# Mutating an antibody against a Cyclobacteriaceae outer membrane β-barrel protein

Target sequence: MARNINLLVLLLAFIFLGKANAQERVVIHHLEVGPMLGRVQNWDNSLNNRTNLSIQNYLGVKVDKHHAVGISVGLDTYPGIYLVPIAFGWRGFLDHDKKVVPYLGLDIGHAAAFLNGREKNEFSESWYEGGLLLSPLAGIRLRTKSGKRDYSLSLAYRRQQAYFFEGRKSEGISIPGLPPGFSSLREEAYIFNSLIAKLGIFF

Starting antibody Fv: VH: EVQLQQSGAELVRAGSSVKMSCKASGYNFILHPMNWVKQRPGQGLEWIGYIRAQFGFIKYNEKFKGKTTLTVDKSSSTAYMQLRSLTSEDSAVYFCARMWRTRGNAYFDYWGQGTTLTVSS VL: DIQMTQTTSSLSASLGDRVTISCRASQDISKALNWYQQKPDGTVSLLIYYTSRLQSGVPSRFSGSGSGTDYSLTISNLEQEDIATYFCQQGLNLPLTFGGGTKLEIK

A model of the two together, with the target as the first chain:
Amino acid sequence: MARNINLLVLLLAFIFLGKANAQERVVIHHLEVGPMLGRVQNWDNSLNNRTNLSIQNYLGVKVDKHHAVGISVGLDTYPGIYLVPIAFGWRGFLDHDKKVVPYLGLDIGHAAAFLNGREKNEFSESWYEGGLLLSPLAGIRLRTKSGKRDYSLSLAYRRQQAYFFEGRKSEGISIPGLPPGFSSLREEAYIFNSLIAKLGIFF
Amino acid sequence: EVQLQQSGAELVRAGSSVKMSCKASGYNFILHPMNWVKQRPGQGLEWIGYIRAQFGFIKYNEKFKGKTTLTVDKSSSTAYMQLRSLTSEDSAVYFCARMWRTRGNAYFDYWGQGTTLTVSS
Amino acid sequence: DIQMTQTTSSLSASLGDRVTISCRASQDISKALNWYQQKPDGTVSLLIYYTSRLQSGVPSRFSGSGSGTDYSLTISNLEQEDIATYFCQQGLNLPLTFGGGTKLEIK
């Protein structure tokens, strides 16, 4: 609960900063939500299926009538792992005057795992880390007659790295290649390959 | 403390199936791979495979693919191994073991007591 | 698959002796070599991981060494409780594989 509130505050702050900087639709502000379907790949190439939720907030600046660049911040709810993706995002709008505007995009970035916390006991400590993300996407922007809000439907592929670590405590002994205070570090490495279908609002 | 408690000895007829269990306690069962190891009388140890309850990862030694099925019950922290189409070659002691995988090494830090399977003709 | 060989299948020694058990891998395993003890009642436990690191609770008379393809387990000052079969195991690649075991008996 408290971690979700902090994420909401960050997303709201991001939205507020976008509105404060708006000038003649130079700024693109796009909120999306939808199911994430895919596989998780373990370090030994074993695979399993999963279904999750993805929320994404994008704030971009138009560099011309067809292109924007910006930053996205979101929440991806993998089973047992919450990630906060932070990505640089390009968007290419294939039209600018039509009611239906196809677009393409690409997000490249890194996800943070701070929402998961660290589990500690007398003998060990465990935690998650995120990793690199790469997310090409395609969608349609449905322009409204009022021009106040446009809607969207999009499809994205996302490749996301993540890690799980567990360290066995060593009473302050430092071992080269390990974080201080651990004698052994267990590691699980994951690749999440997802297809994300999203509905969204352009503000 | 980590404990792995296996089900009791089994005597079964050739051609049938058997399912044995391994109940874990003293650690987060979901986050650690549970492995199974076979030991025939007078022979060494063979790794069968593992299951990791988080995400449901399963990896089999190719030798045991088709013979074995690994499952878990997350709510009871119990791993299961089913062997099908039993023959005398399947008569063995079967161990469950917890894997600790570091960068560059994987080993079994805790073992169950073993379940003896005897297959009669 | 990486094959693990323990050429000595059984070995007898006297109490207090220094005993060395050898293990060879079919390829370089980069010190990813672990040792297990199986007592006569059938129970198996970890002794040493990553060639030379002792598992918690293992007596200091156990030690391990080696590199590349050749590894050894040494027991100094042999005690009665050390009657067991000892297995090596490579932890580098799947499938994880074990040596054939070395049975240790006291004269």

The site spans strands carrying the nonpolar Val40, Phe164 and Phe192 and the charged Glu166, Arg186 and Glu188, plus loop residues Trp43, Asp44 and Pro79. Binder residues are marked H: (heavy chain) or L: (light chain), and target residues have no prefix. Numbering is sequential along each chain.

All structures are predicted, and each outcome comes from comparing modelled interfaces, with nothing measured. Each mutant is judged against the working design, the best so far.

## H:Leu31Asn/H:His32Tyr/H:Pro33Tyr

Problem: Would this mutant hurt the binder's grip on the target?

Solution: Yes, predicted binding weakens greatly. In CDR-H1, H:Leu31 originally rests against Phe164, H:His32 hydrogen-bonds to Glu166 and Arg186, and H:Pro33 grazes the surface. The mutant cannot be placed reliably, so its contacts offer no explanation.

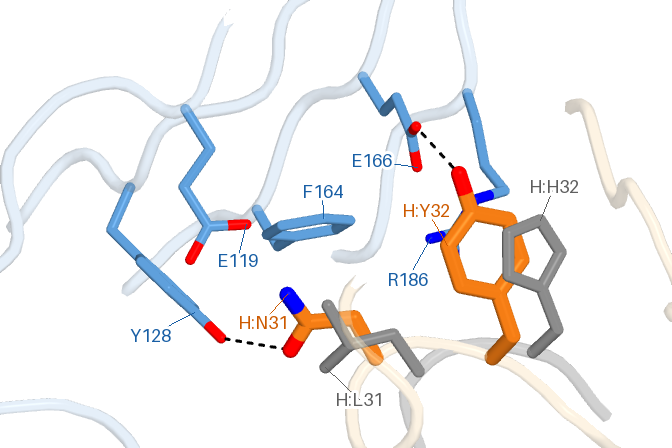
H:Leu31Asn/H:His32Tyr near Phe164, Glu166 and Arg186, with old side chains gray, new ones orange and target residues blue. Dashes in these pictures mark polar contacts in a single prediction; only those that persist from model to model count as bonds in the text.

## H:His32Asn/H:Arg52Tyr/H:Gly56Gln

Problem: Is this mutant a better, worse or equivalent binder?

Solution: A far worse one, by prediction, with no dependable pose. Tyrosine cannot reproduce the salt bridge from H:Arg52 in CDR-H2 to Glu188. That may contribute, though H:His32's hydrogen bonds are also at stake, and glutamine adds bulk beside Asn48.

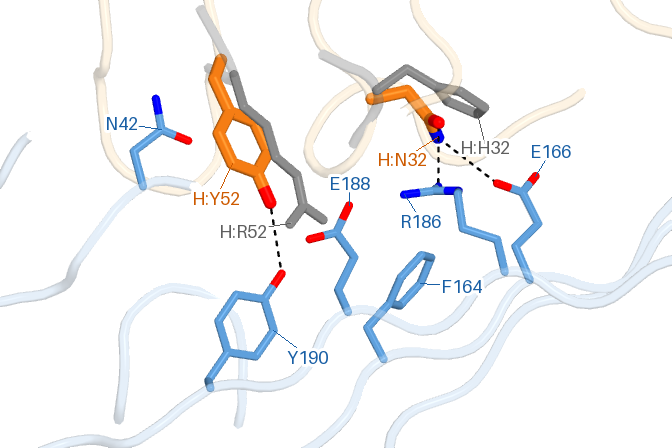
H:Arg52Tyr/H:His32Asn near Glu166, Arg186, Glu188 and Tyr190.

## H:Pro33Asn/H:Tyr50Phe/H:Met99Gln/L:Leu94Phe

Problem: Is this mutant an upgrade over the working design?

Solution: No, it is a predicted downgrade. H:Phe50 still leans on Asp44 but, lacking a hydroxyl, loses the hydrogen bonds to Asn42 and Asp44, a plausible cost. L:Phe94 keeps leucine's partners, Trp43 and Asp44, while H:Asn33 and H:Gln99 hardly reach the target.

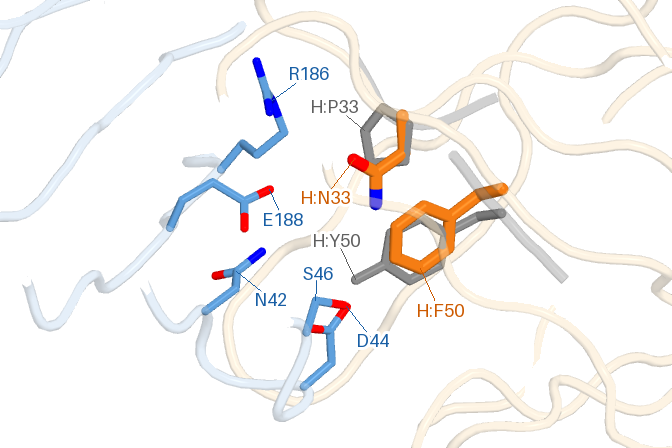
H:Tyr50Phe/H:Pro33Asn near Asn42, Asp44 and Glu188.

## H:Arg101Glu/H:Arg103Tyr/L:Gln55Pro/L:Leu94Gly

Problem: Suppose someone swapped these in. Would that be an upgrade?

Solution: No, a steep computed downgrade, leaving the pose uncertain. H:Arg101 in CDR-H3 and L:Leu94 in CDR-L3 ordinarily cover Trp43, and H:Arg103 pairs with Glu187. Stripping the leucine side chain and replacing that salt bridge with a nearby negative charge could both hurt.

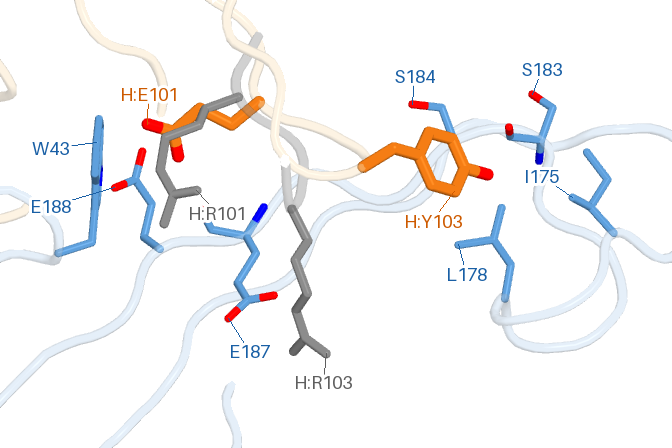
H:Arg101Glu/H:Arg103Tyr overlaid on the working design's pose, near Trp43 and Glu187.

## H:Pro33Ile/H:Phe55Asn/H:Phe57Trp/H:Arg101Asn

Problem: What would happen to binding if these were introduced?

Solution: It would probably weaken sharply, and no convincing complex emerges. In CDR-H2, H:Phe55 sits among Val40, Pro79, Ile81, Tyr190 and Phe192, with H:Phe57 alongside. Small, polar asparagine seems ill suited to that hydrophobic patch, and tryptophan may crowd its edge.

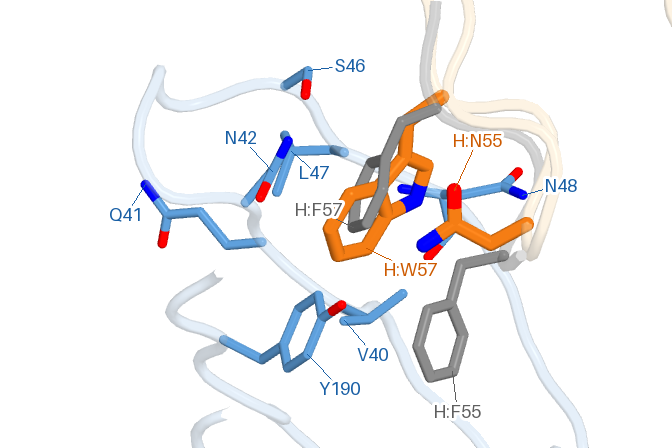
H:Phe57Trp/H:Phe55Asn overlaid on the working design's pose, near Val40, Asn48 and Tyr190.

## H:His32Tyr/H:Arg52Gln/H:Gln54Pro/H:Trp100Phe

Problem: Would you expect these to help the binder engage?

Solution: No, they should badly hinder engagement, and the placement is unreliable. The new side chains cannot supply H:Arg52's salt bridge to Glu188, H:Gln54's hydrogen bond to Tyr128 or H:Trp100's to Ser184. No single loss can be blamed.

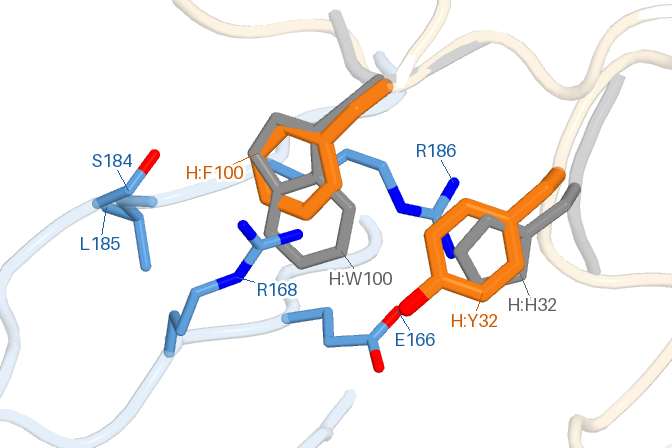
H:Trp100Phe/H:His32Tyr overlaid on the working design's pose, near Glu166, Arg168 and Arg186.

## H:Leu31Asn/H:Pro33Tyr/H:Ala106Pro

Problem: Would this mutant loosen the binder's hold?

Solution: No, predicted binding improves, and this becomes the working design. H:Asn31 keeps leucine's contact with Phe164, and its amide suits the polar neighbours, hydrogen-bonding to Arg186, Glu188 and Tyr190. H:Tyr33 reaches further than proline, bonding to Asn42 and lying against Trp43. H:Pro106 also meets Trp43, where alanine had no lasting contact.

The pose shifts, bringing H:Glu1 to Phe123 and H:Gly26 to Asn121. Both CDR-H1 mutations appeared in the first mutant, so their value seems to depend on context.

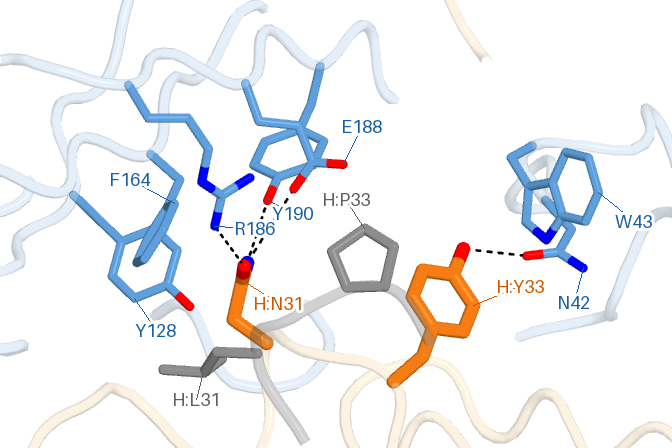
H:Leu31Asn/H:Pro33Tyr near Asn42, Trp43, Phe164 and Tyr190.

## H:Tyr33Asp/H:Phe55Trp/L:Leu94Val

Problem: Does this mutant bind better, worse or equally well?

Solution: Much worse, according to the prediction. H:Asp33 hydrogen-bonds to Trp43 but gives up tyrosine's packing there and its bond to Asn42. H:Trp55 gains Asn42 but loses Phe192, suggesting that the larger ring fits differently. L:Val94 still touches Trp43.

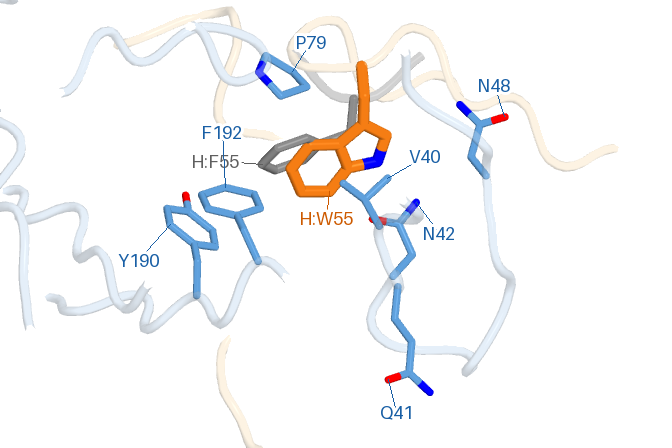
H:Phe55Trp near Val40, Asn42, Pro79, Tyr190 and Phe192.

## H:Tyr27Ile/H:Tyr50Gln/H:Gly56His/L:Leu94Lys

Problem: Is this combination an upgrade for binding?

Solution: No, it is a large predicted downgrade without a trustworthy pose. In the working design H:Tyr50 hydrogen-bonds to Asn42 and Trp43, and joins L:Leu94 against the tryptophan ring. Glutamine and lysine probably cover it less well, while histidine may disturb H:Gly56's backbone bond to Asn48.

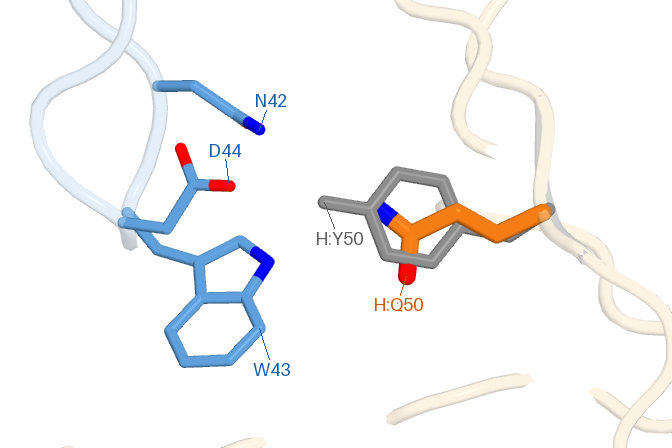
H:Tyr50Gln overlaid on the working design's pose, near Asn42, Trp43 and Asp44.

## H:Tyr27Phe/H:Tyr33Gln/H:Phe55Gly

Problem: If someone made these swaps, would binding benefit?

Solution: No, modelled binding falls a long way and the pose is unresolved. Glycine leaves no side chain for the hydrophobic patch, and glutamine removes a ring from Trp43. Those seem likelier causes than changing H:Tyr27, which only brushes the target.

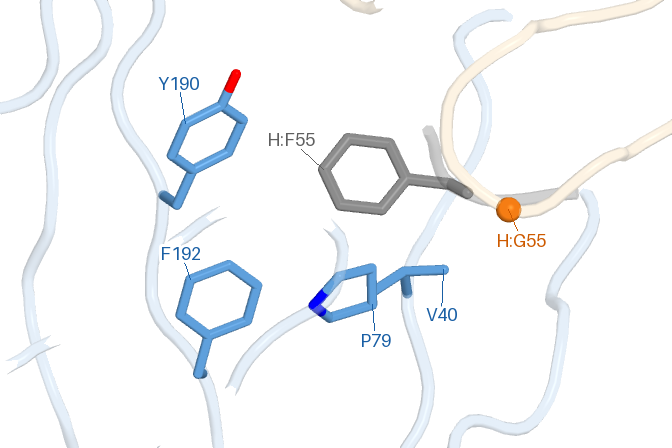
H:Phe55Gly overlaid on the working design's pose, near Val40, Pro79, Tyr190 and Phe192.

## H:His32Tyr/H:Met99Leu/L:Ala32Lys/L:Gln55Trp

Problem: Suppose these were introduced. How would binding respond?

Solution: It would likely improve, so all four carry into the working design. H:Tyr32 retains histidine's hydrogen bond to Glu166 and adds packing on Phe164. H:Leu99 gives up methionine's contact with Trp43, L:Lys32 finds no stable partner, and L:Trp55 just skims Arg186. Elsewhere, H:Arg52 gains a bond to Tyr190 and L:Ser56 one to Arg168.

Tyrosine is a plausible contributor but is never tested alone. Its earlier appearances in much weaker mutants again point to context.

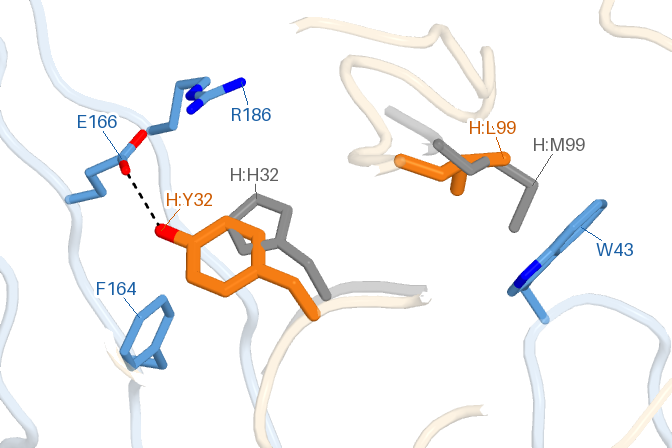
H:His32Tyr/H:Met99Leu near Trp43, Phe164, Glu166 and Arg186.

## H:Arg52Gln/H:Thr102Ile/L:Asn93Gly

Problem: Should these help the binder engage the target?

Solution: No, they are expected to hinder it. Shorter and neutral, H:Gln52 loses both the Glu188 salt bridge and the Tyr190 hydrogen bond. The other two positions have little or no target contact before or after, making the lost arginine the likeliest cause.

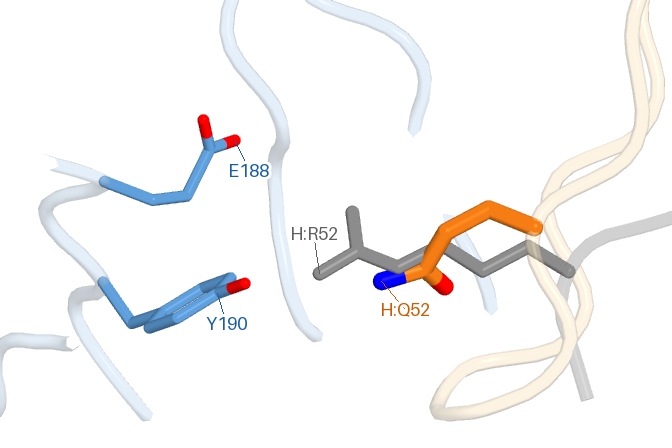
H:Arg52Gln near Glu188 and Tyr190.

## H:Asn31Arg/H:Trp100Tyr/L:Arg53Leu

Problem: Would this mutant hurt the binder's grip?

Solution: Yes, it weakens predicted binding. H:Arg31 stays on Phe164 and trades the Tyr190 hydrogen bond for a salt bridge to Glu188. H:Trp100 spanned Phe164, Arg186 and Glu188, whereas the smaller tyrosine reaches only Arg186. That lost coverage may outweigh the new charge pair. L:Leu53, like arginine, stays clear of the target.

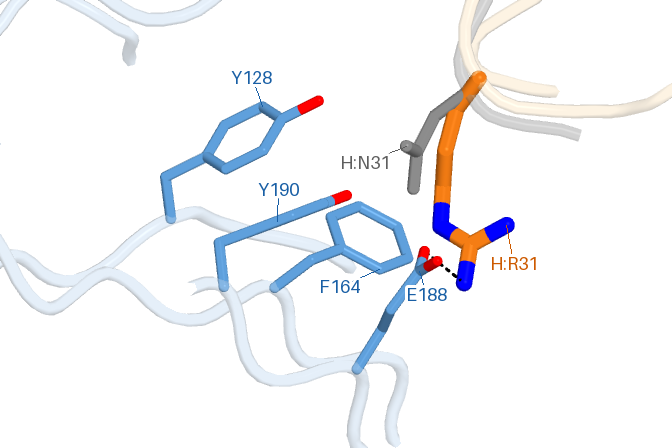
H:Asn31Arg near Phe164, Glu188 and Tyr190.

## H:Asn28Arg/H:Phe55Met/H:Trp100Arg/H:Pro106Phe

Problem: Evaluate this mutant: better, worse or equivalent?

Solution: Far worse in the model, with a shifted pose. H:Arg28 exchanges a hydrogen bond to Tyr128 for broader contacts, including a Glu119 salt bridge, and H:Phe106 adds Asp44 to Trp43. However, H:Met55 loses Tyr190 and Phe192, and H:Arg100 replaces tryptophan's packing with a positive charge near Arg186. Gains at the rim apparently cannot offset damage at the centre.

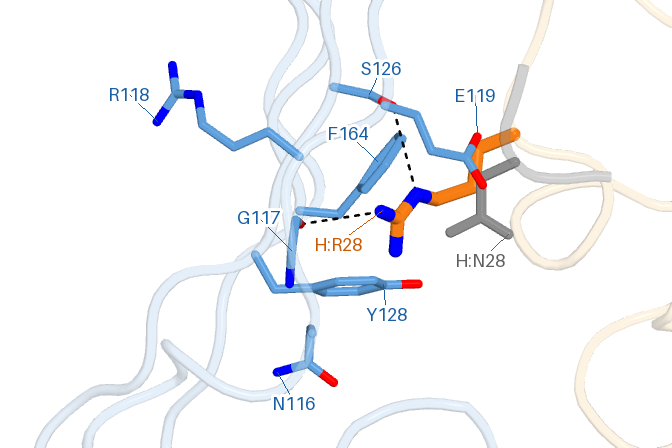
H:Asn28Arg near Glu119, Ser126, Tyr128 and Phe164.

## H:Phe55Leu/H:Phe57Val/H:Pro106Lys/H:Tyr107Arg

Problem: Is this mutant a step up from the working design?

Solution: No, it is a big predicted step down, with no well-defined placement. Leucine and valine are hydrophobic but probably cover less than the two rings around Val40. Lysine replaces the proline on Trp43, and H:Tyr107's hydrogen bond to Arg186 gives way to possible repulsion.

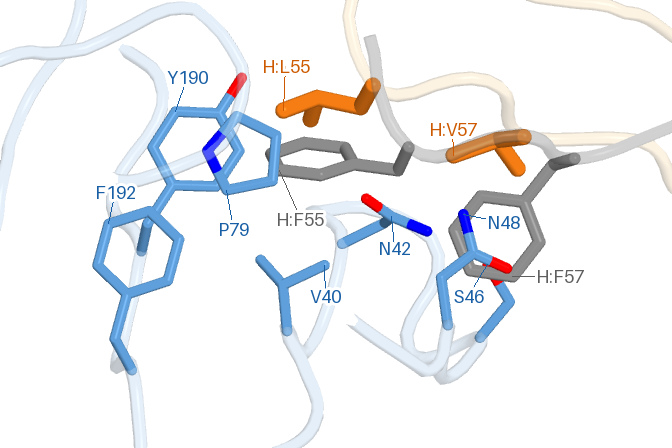
H:Phe55Leu/H:Phe57Val overlaid on the working design's pose, near Val40, Asn48, Tyr190 and Phe192.

## What the target wants

The best design combines H:Leu31Asn/H:Pro33Tyr/H:Ala106Pro with H:His32Tyr/H:Met99Leu/L:Ala32Lys/L:Gln55Trp. Its predicted binding is far better than the start's, with moderate confidence in the interface.

Final sequence: VH: EVQLQQSGAELVRAGSSVKMSCKASGYNFINYYMNWVKQRPGQGLEWIGYIRAQFGFIKYNEKFKGKTTLTVDKSSSTAYMQLRSLTSEDSAVYFCARLWRTRGNPYFDYWGQGTTLTVSS VL: DIQMTQTTSSLSASLGDRVTISCRASQDISKKLNWYQQKPDGTVSLLIYYTSRLWSGVPSRFSGSGSGTDYSLTISNLEQEDIATYFCQQGLNLPLTFGGGTKLEIK

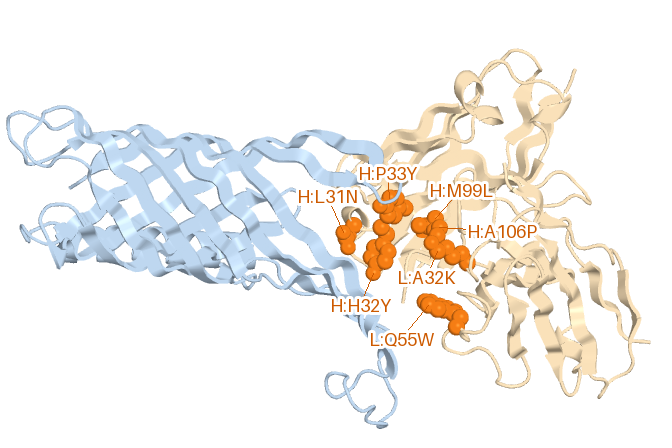
The whole final complex, with the target pale blue, the binder pale orange and mutated side chains as orange spheres.

Because mutations came in groups, preferences at single positions are inferences. The predictions favor H:Phe55 on the patch formed by Val40, Pro79, Tyr190 and Phe192, with H:Phe57 beside it. Around Trp43 they favor rings and nonpolar surface from H:Tyr33, H:Tyr50, H:Pro106 and L:Leu94, with both tyrosines hydrogen-bonding to Asn42.

Near Phe164, they favor side chains that both pack and hydrogen-bond: H:Asn31 reaching Tyr190 and H:Tyr32 reaching Glu166. The charged strands suit a broad ring at H:Trp100 and opposite charges, with H:Arg52 facing Glu188, H:Arg98 facing Glu166 and H:Asp109 facing Arg186.

The predictions disfavor replacing H:Phe55, even with other hydrophobic residues, as well as shrinking H:Trp100, neutralizing H:Arg52, removing H:Tyr50's hydroxyl or adding positive charge beside Arg186.